Designing a nanobody against a sigma-70 region 4 domain protein

The surface this nanobody covers is mostly helical, with hydrophobic and aromatic side chains bordered by charged residues and stretches of loop. It belongs to an RNA polymerase sigma-70 region 4 domain-containing protein from a Poribacteria bacterium.

Target sequence: MTDSTTTRLAEADETMAHVKQAVAELSPKQKQVFILRYYQDLALREIGEVMGLQIGTIKSHLFNALRNLRQLLADYVQI

Starting nanobody: QVQLQESGGGTVQPGGSLKLSCSAAPEIVFEIAVMGWFRQAPGQEREFVAGITWSDGSTYYADSVKGRFTISRDNAMNAVYLQMNSVKAEDTAVYYCAAAILLLRVRRASAYYYWGQGTQVTVSS

Predicted starting complex, target first:
Amino acid sequence: MTDSTTTRLAEADETMAHVKQAVAELSPKQKQVFILRYYQDLALREIGEVMGLQIGTIKSHLFNALRNLRQLLADYVQI
Amino acid sequence: QVQLQESGGGTVQPGGSLKLSCSAAPEIVFEIAVMGWFRQAPGQEREFVAGITWSDGSTYYADSVKGRFTISRDNAMNAVYLQMNSVKAEDTAVYYCAAAILLLRVRRASAYYYWGQGTQVTVSS
Repeated sequence: MTDSTTTRLAEADETMAHVKQAVAELSPKQKQVFILRYYQDLALREIGEVMGLQIGTIKSHLFNALRNLRQLLADYVQI
Repeated sequence: QVQLQESGGGTVQPGGSLKLSCSAAPEIVFEIAVMGWFRQAPGQEREFVAGITWSDGSTYYADSVKGRFTISRDNAMNAVYLQMNSVKAEDTAVYYCAAAILLLRVRRASAYYYWGQGTQVTVSS
């Protein structure tokens, strides 16, 4: 049945779009910390060096980013 | 200030079994979406071993351990376990418990916000 396959492909594309949209809604600091951590795999110390911020501040931005994204993506969870 | 505490590491013979445990501090349990195990051998990068979702208990395994290791959880004890069976020399590593706040790309170490101190597992004759 093509309907089920088409629906899953559309949902996958929509999920990726919602991830991009949710990331775009983060504050600038939250977005930068999240991207550096999740997509560039920088350690928190390295992120602090890049952004000129102390580790505690980086951890705070990351925690808030993750909490915000969890709420924004509640219906679009990915592995 | 320990938020995740591993236990159960030790020495085991090839082909043997070992069970690792990890407990989560009560103050972080509400934030957990996924609990996972990573391992790091000397000179190697930290690698994903297994993960379990807190909400529905779905499990994920690295190909290298699938069929030999089982991850499980105990919500009453705020704990996860890694049952290691048919262990091999290449399983020798420090094993880390980790917890993710967001269920996104959870096979990557960068997805995990909370980390334990690690417990050594040594597979030797």

Residues are numbered sequentially along each chain, not by an antibody scheme. Every structure and every effect on binding described here is computed, not measured.

The starting nanobody binds mainly through its third loop, CDR3, with help from E31 in CDR1. It is our first template, meaning the best design so far, and each mutant is made from and compared with the current template.

Problem. What does A33R, in the binder's CDR1, do?

Solution. Predicted affinity is essentially unchanged, so the template stays. A33 only grazes target R70. The longer arginine packs against it but brings like charges together, which may cancel the benefit. Elsewhere, binder E31 gains a salt bridge to target R70, and binder R105 loses its packing on target Y39.

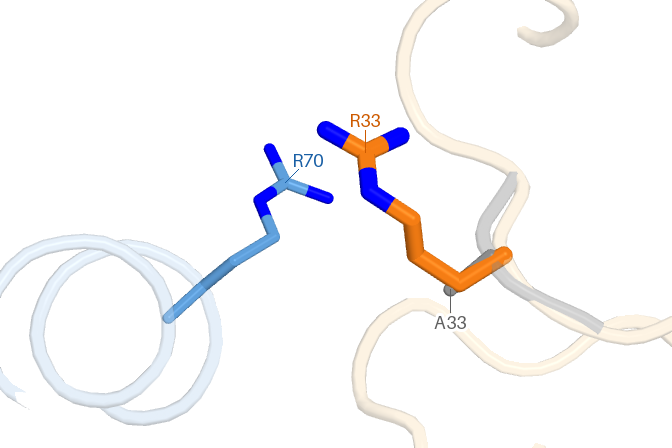
A33R beside target R70, with the old side chain in gray, the new one in orange and the target's residues in blue. Only one of the repeated predictions is pictured each time, with dashes for its possible hydrogen bonds; the text follows the consensus of the predictions, so the two can differ.

Problem. How does L103P, in CDR3, fare?

Solution. It is predicted to strengthen binding and becomes the template. The leucine rests on target V77, while the proline touches both V77 and I79, and binder S55 gains a hydrogen bond to the I79 backbone. Proline restricts the backbone and may hold CDR3 in a shape that suits this end of the target. The gain comes even though binder E31 loses its salt bridge to target R67 and binder L104 loosens from target Y38.

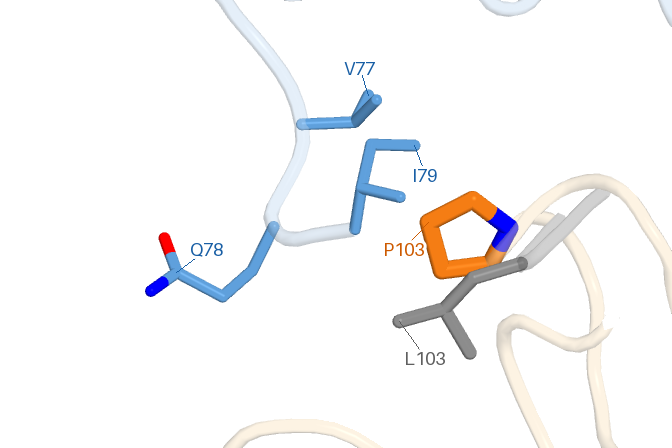
L103P with target V77, Q78 and I79.

Problem. What happens with L104F at the next position?

Solution. Predicted affinity falls, and the leucine stays. L104 only brushes target T15, V19, Y38, L73 and V77. Phenylalanine packs on V19, L73 and V77, and its backbone hydrogen-bonds to Y38. However, binder S55 loses its bond to target I79, so the added packing may come at the expense of the fit nearby.

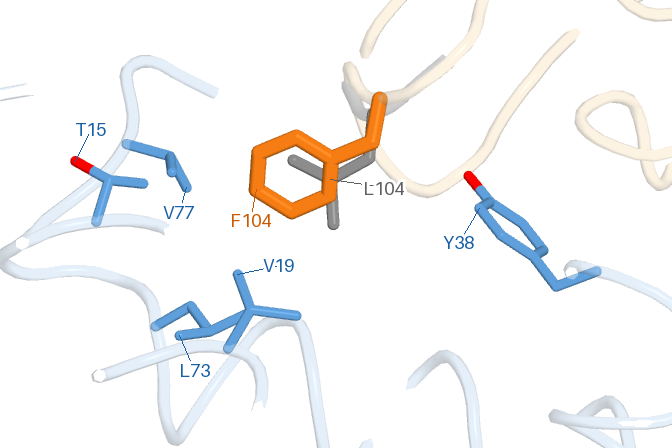
L104F among target T15, V19, Y38, L73 and V77.

Problem. What about L104Y/Y113F, both in CDR3?

Solution. The pair outperforms the template in silico and replaces it. Unlike the loosely seated leucine, Y104 packs on target V19, F34, Y38 and Y39 and hydrogen-bonds to Y39. An aromatic ring with a polar tip plausibly suits this cluster. F113 gives up the tyrosine's hydrogen bond to the target K59 backbone, but packs on K59 and keeps L62, F63 and L66.

Elsewhere, binder E31 regains its salt bridge to target R67, binder L102 reaches target F34, and the backbone of binder S110 bonds to target R37. We cannot divide the credit between the two mutations.

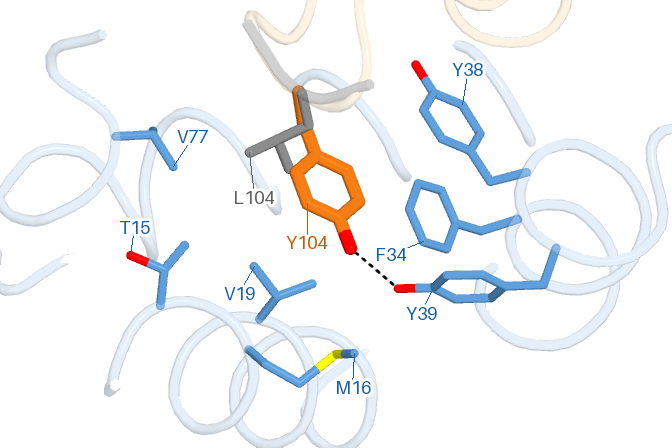
L104Y with target V19, F34, Y38, Y39 and their neighbors.

Problem. What is the effect of removing a hydroxyl in CDR2 with Y60F?

Solution. This is a predicted gain, and F60 joins the template. Y60 hardly reaches target I79, F60 has no stable contact with the target, and binder E31 stops packing on target R67. The contacts do not explain the improvement.

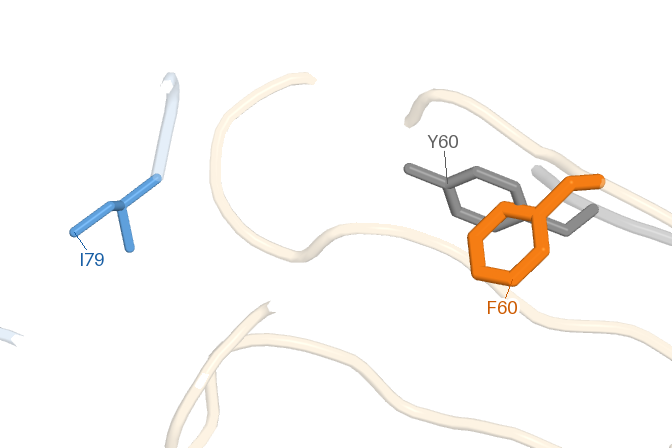
Y60F near target I79.

Problem. How does the larger ring of Y104W compare?

Solution. It is predicted to weaken binding, so we keep the tyrosine. Tryptophan retains the packing on target V19, F34, Y38 and Y39 and adds M16, but loses the hydrogen bond to Y39. That bond, or the tyrosine's shape, seems to be worth more than extra bulk.

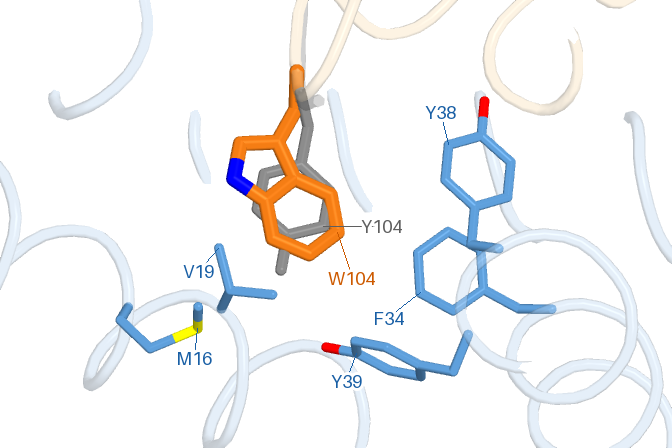
Y104W with target M16, V19, F34, Y38 and Y39.

Problem. What follows from F30Q/G57S/L102I, one mutation in each CDR?

Solution. Predicted affinity rises, and all three enter the template. Where F30 skims target R70, Q30 hydrogen-bonds to it through the backbone. Position 57 makes no lasting contact as either glycine or serine. I102 keeps the leucine's packing on target L66, L69 and R70 and trades F34 for Y38, so it remains a branched hydrocarbon on a largely hydrophobic patch. Binder S55 also comes to rest on target Q78. No single mutation can be credited.

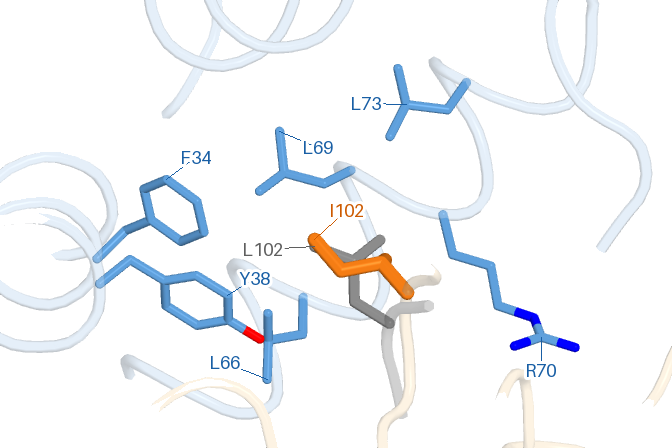
L102I with target F34, Y38, L66, L69, R70 and L73.

Problem. Does T59N, in CDR2, change anything?

Solution. The mutant is level with the template in silico and is not kept. T59 has no steady partner, and the asparagine only just reaches target R8, probably too lightly to matter. Binder E31 loses its packing on target F63 without an evident net cost.

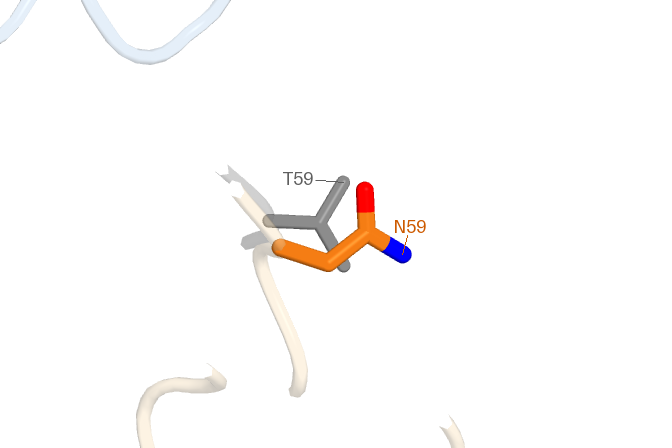
T59N, with no target residue close enough to be drawn.

Problem. Where does Y112I, in CDR3, leave us?

Solution. With a large predicted loss, and the same template. Y112 makes only glancing contact with target R37, yet the isoleucine mutant cannot be placed confidently on the target. Direct contacts do not account for this. Perhaps the tyrosine supports the shape of CDR3.

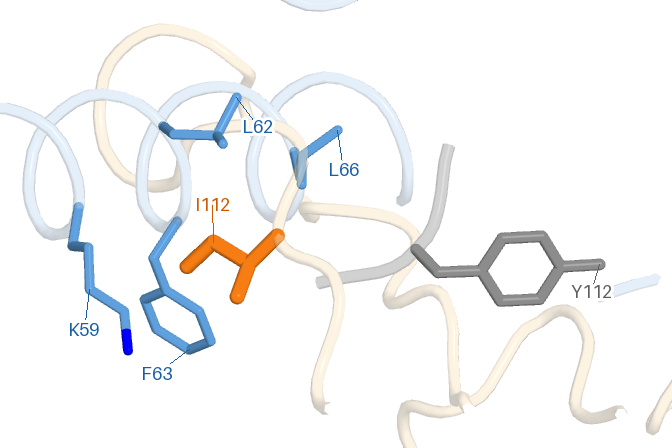
Y112I laid onto the earlier design's pose, near target K59, L62, F63 and L66.

Problem. What do S58N/R108L/S110L, spanning CDR2 and CDR3, do together?

Solution. Predicted affinity falls sharply, and the mutant is dropped. No reliable pose emerges, so we reason from the template. There S58 has no steady contact, R108 forms a salt bridge with target D41, and S110 packs on and hydrogen-bonds to target R37 and D41. Leucine side chains offer neither charge nor hydrogen bonds to this polar edge, a likely cause, though this mutant cannot separate the three changes.

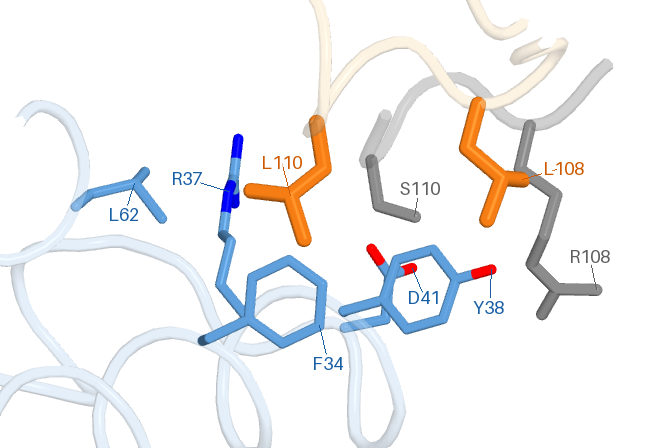
R108L and S110L with target F34, R37, Y38, D41 and L62.

Problem. How does the binder respond to F113M in CDR3?

Solution. It underperforms badly in silico, and F113 stays. In the template the ring lies against target L62, F63 and L66, while the mutant has no dependable pose. Methionine is also hydrophobic, but it is flexible and lacks the flat face of tyrosine and phenylalanine, which this patch appears to favor.

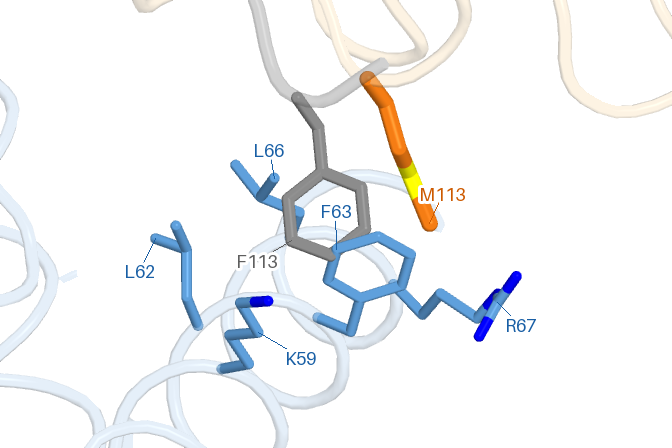
F113M with target K59, L62, F63, L66 and R67.

Problem. What does R108L do on its own?

Solution. It is predicted to weaken binding greatly and is not carried forward. The salt bridge to target D41 disappears, and the leucine finds no stable contact in its place. Meanwhile a backbone hydrogen bond to target R70 passes from binder Q30 to binder I32. This isolates position 108 and suggests that the charge pair is an important anchor.

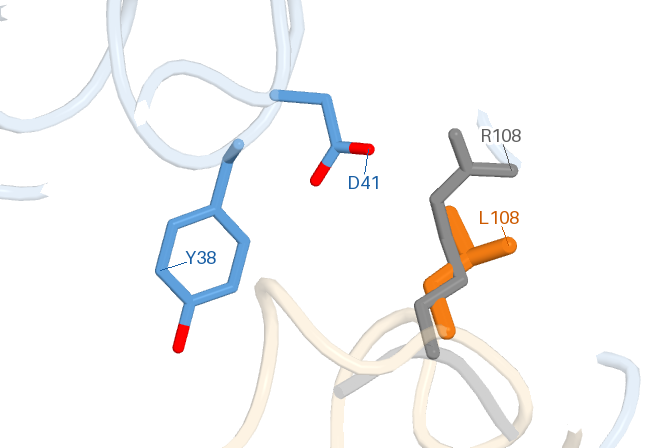
R108L with target Y38 and D41.

Problem. What comes of the longer side chain of S58M in CDR2?

Solution. Predicted affinity holds steady, as does the template. The serine makes no persistent contact, whereas methionine packs on target T5 and L9. These lie near the target's N-terminus, outside the main site, and touching them seems to add little.

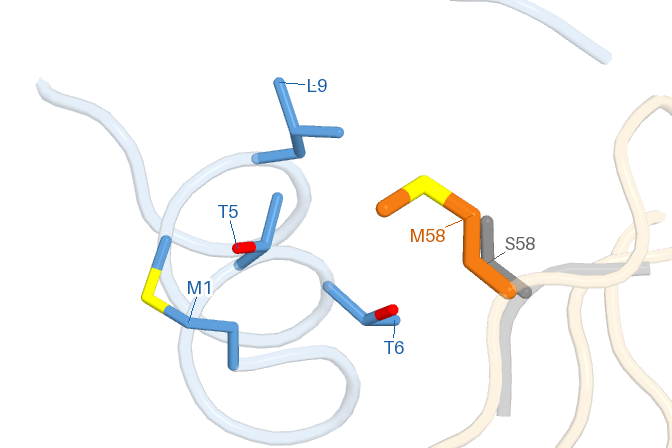
S58M with target M1, T5, T6 and L9.

Problem. Back in CDR3, how does Y104S perform?

Solution. The result is a large predicted loss, and we discard it. The model no longer settles on a trustworthy pose. Serine has a hydroxyl, but is presumably too short to carry it to target Y39 or to replace the ring's packing on V19, F34, Y38 and Y39.

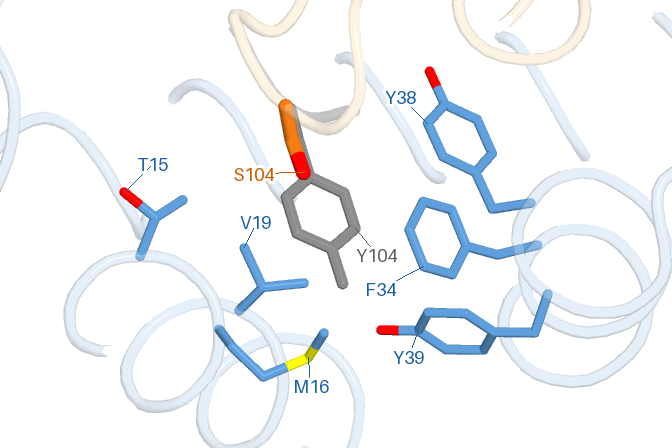
Y104S laid onto the earlier design's pose, with target T15, M16, V19, F34, Y38 and Y39.

Problem. What does Y104W do now that the template carries F30Q/G57S/L102I?

Solution. Predicted affinity falls again, this time steeply, so Y104 remains. Tryptophan covers target V19, F34, Y38 and Y39 as tyrosine does, but without the hydrogen bond to Y39. Binder R105 also loses its packing on that residue. A weaker hold on Y39 may explain the drop.

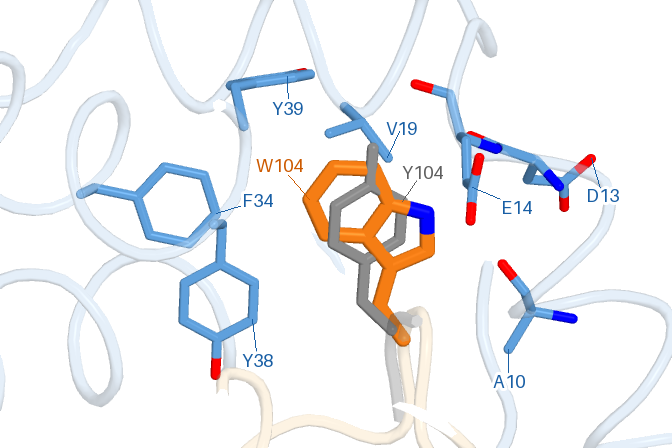
Y104W with target V19, F34, Y38, Y39 and nearby residues.

Problem. What should we expect of S58T/I101L/P103Y, in CDR2 and CDR3?

Solution. The mutant heavily underperforms in silico and is set aside. The nanobody adopts a different pose. I101 packs on target F63 and L66, with a backbone hydrogen bond to R70, but L101 instead packs on target K31 and I35 and bonds through its backbone to Q32. Y103 loses the proline's contact with target I79, and position 58 still has no steady partner. The CDR3 changes may reshape the loop, although neither is tested alone.

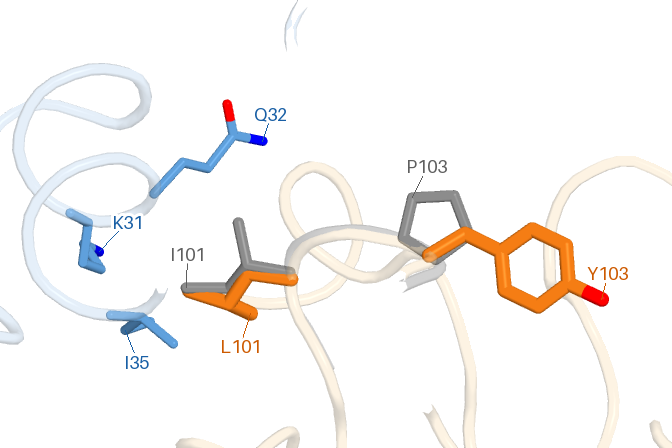
I101L and P103Y, with the old binder laid onto the new pose beside target K31, Q32 and I35.

Problem. How does E31D/I32Q/S110L, in CDR1 and CDR3, turn out?

Solution. It is predicted to weaken binding severely, leaving the template in place. The mutant's pose is too uncertain to read. In the template, E31 packs on target F63 and makes a backbone hydrogen bond to R70, which I32 merely brushes. Leucine cannot supply the side-chain hydrogen bond from S110 to target D41. Both mutants containing S110L fare poorly, but each has other changes, so it is only a suspect.

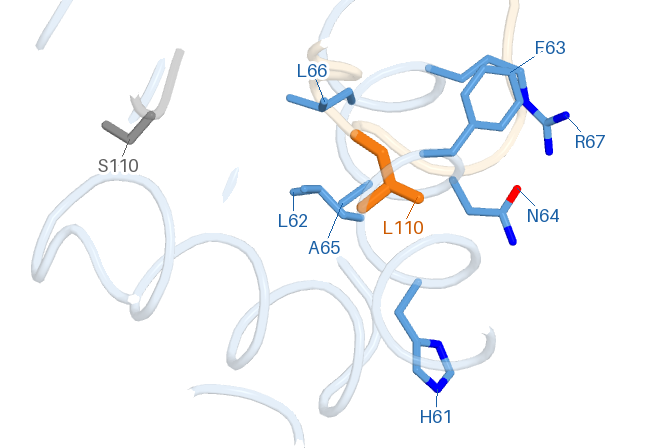
S110L laid onto the earlier design's pose, with target residues H61 through R67.

Problem. What is the outcome of I101E/R108Y, both in CDR3?

Solution. Predicted affinity falls a long way, and neither mutation is kept. Again there is no convincing pose. Glutamate puts a charge where I101 meets hydrophobic target F63 and L66, and tyrosine cannot reproduce the salt bridge from R108 to target D41. Either change could be responsible.

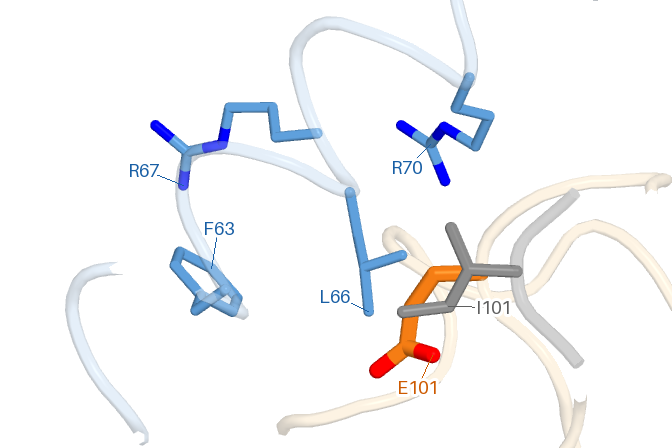
I101E with target F63, L66, R67 and R70.

Problem. What about A109V, also in CDR3?

Solution. The predicted effect is neutral, and the alanine stays. Both side chains only graze target R37, so the extra bulk seems neither to help nor to obstruct.

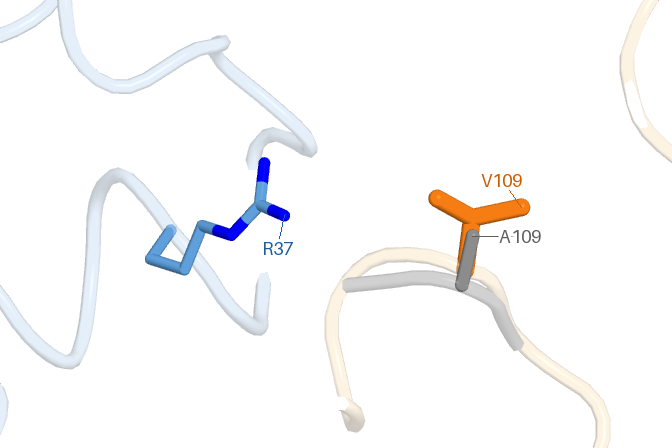
A109V beside target R37.

The best design overall carries F30Q/G57S/Y60F/L102I/L103P/L104Y/Y113F. It far outperforms the starting nanobody in silico, and its interface is predicted with confidence.

Final nanobody: QVQLQESGGGTVQPGGSLKLSCSAAPEIVQEIAVMGWFRQAPGQEREFVAGITWSDSSTFYADSVKGRFTISRDNAMNAVYLQMNSVKAEDTAVYYCAAAIIPYRVRRASAYFYWGQGTQVTVSS

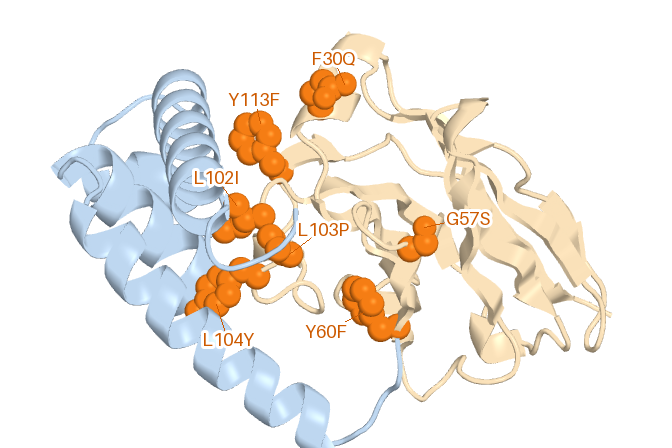
The final complex, with the target in pale blue, the binder in pale orange and the side chains that differ from the start as orange spheres.

What does this target want from a binder? The predictions favor a CDR3 that joins hydrophobic packing to well-placed polar contacts. They favor tyrosine at binder position 104, set among target V19, F34, Y38 and Y39 and hydrogen-bonded to Y39, and an aromatic ring at 113 against target L62, F63 and L66. Branched hydrophobic residues at 101 and 102 cover the patch around target L66, and proline at 103 meets target I79.

At the polar edge, the predictions favor arginine at 108 opposite target D41, with a small hydrogen-bonding serine at 110 beside target R37 and D41. Backbone hydrogen bonds from binder Q30, E31 and I101 hold target R70. Y112 and F60 are favored despite having little or no direct contact.

The predictions argue against removing the charge at 108, replacing the rings at 112 or 113 with the nonaromatic residues tried, and exchanging Y104 for serine or tryptophan. Leucine at 110 and glutamate at 101 are doubtful, though seen only in combinations. Added contact alone, as at positions 33 and 58, brings no predicted gain.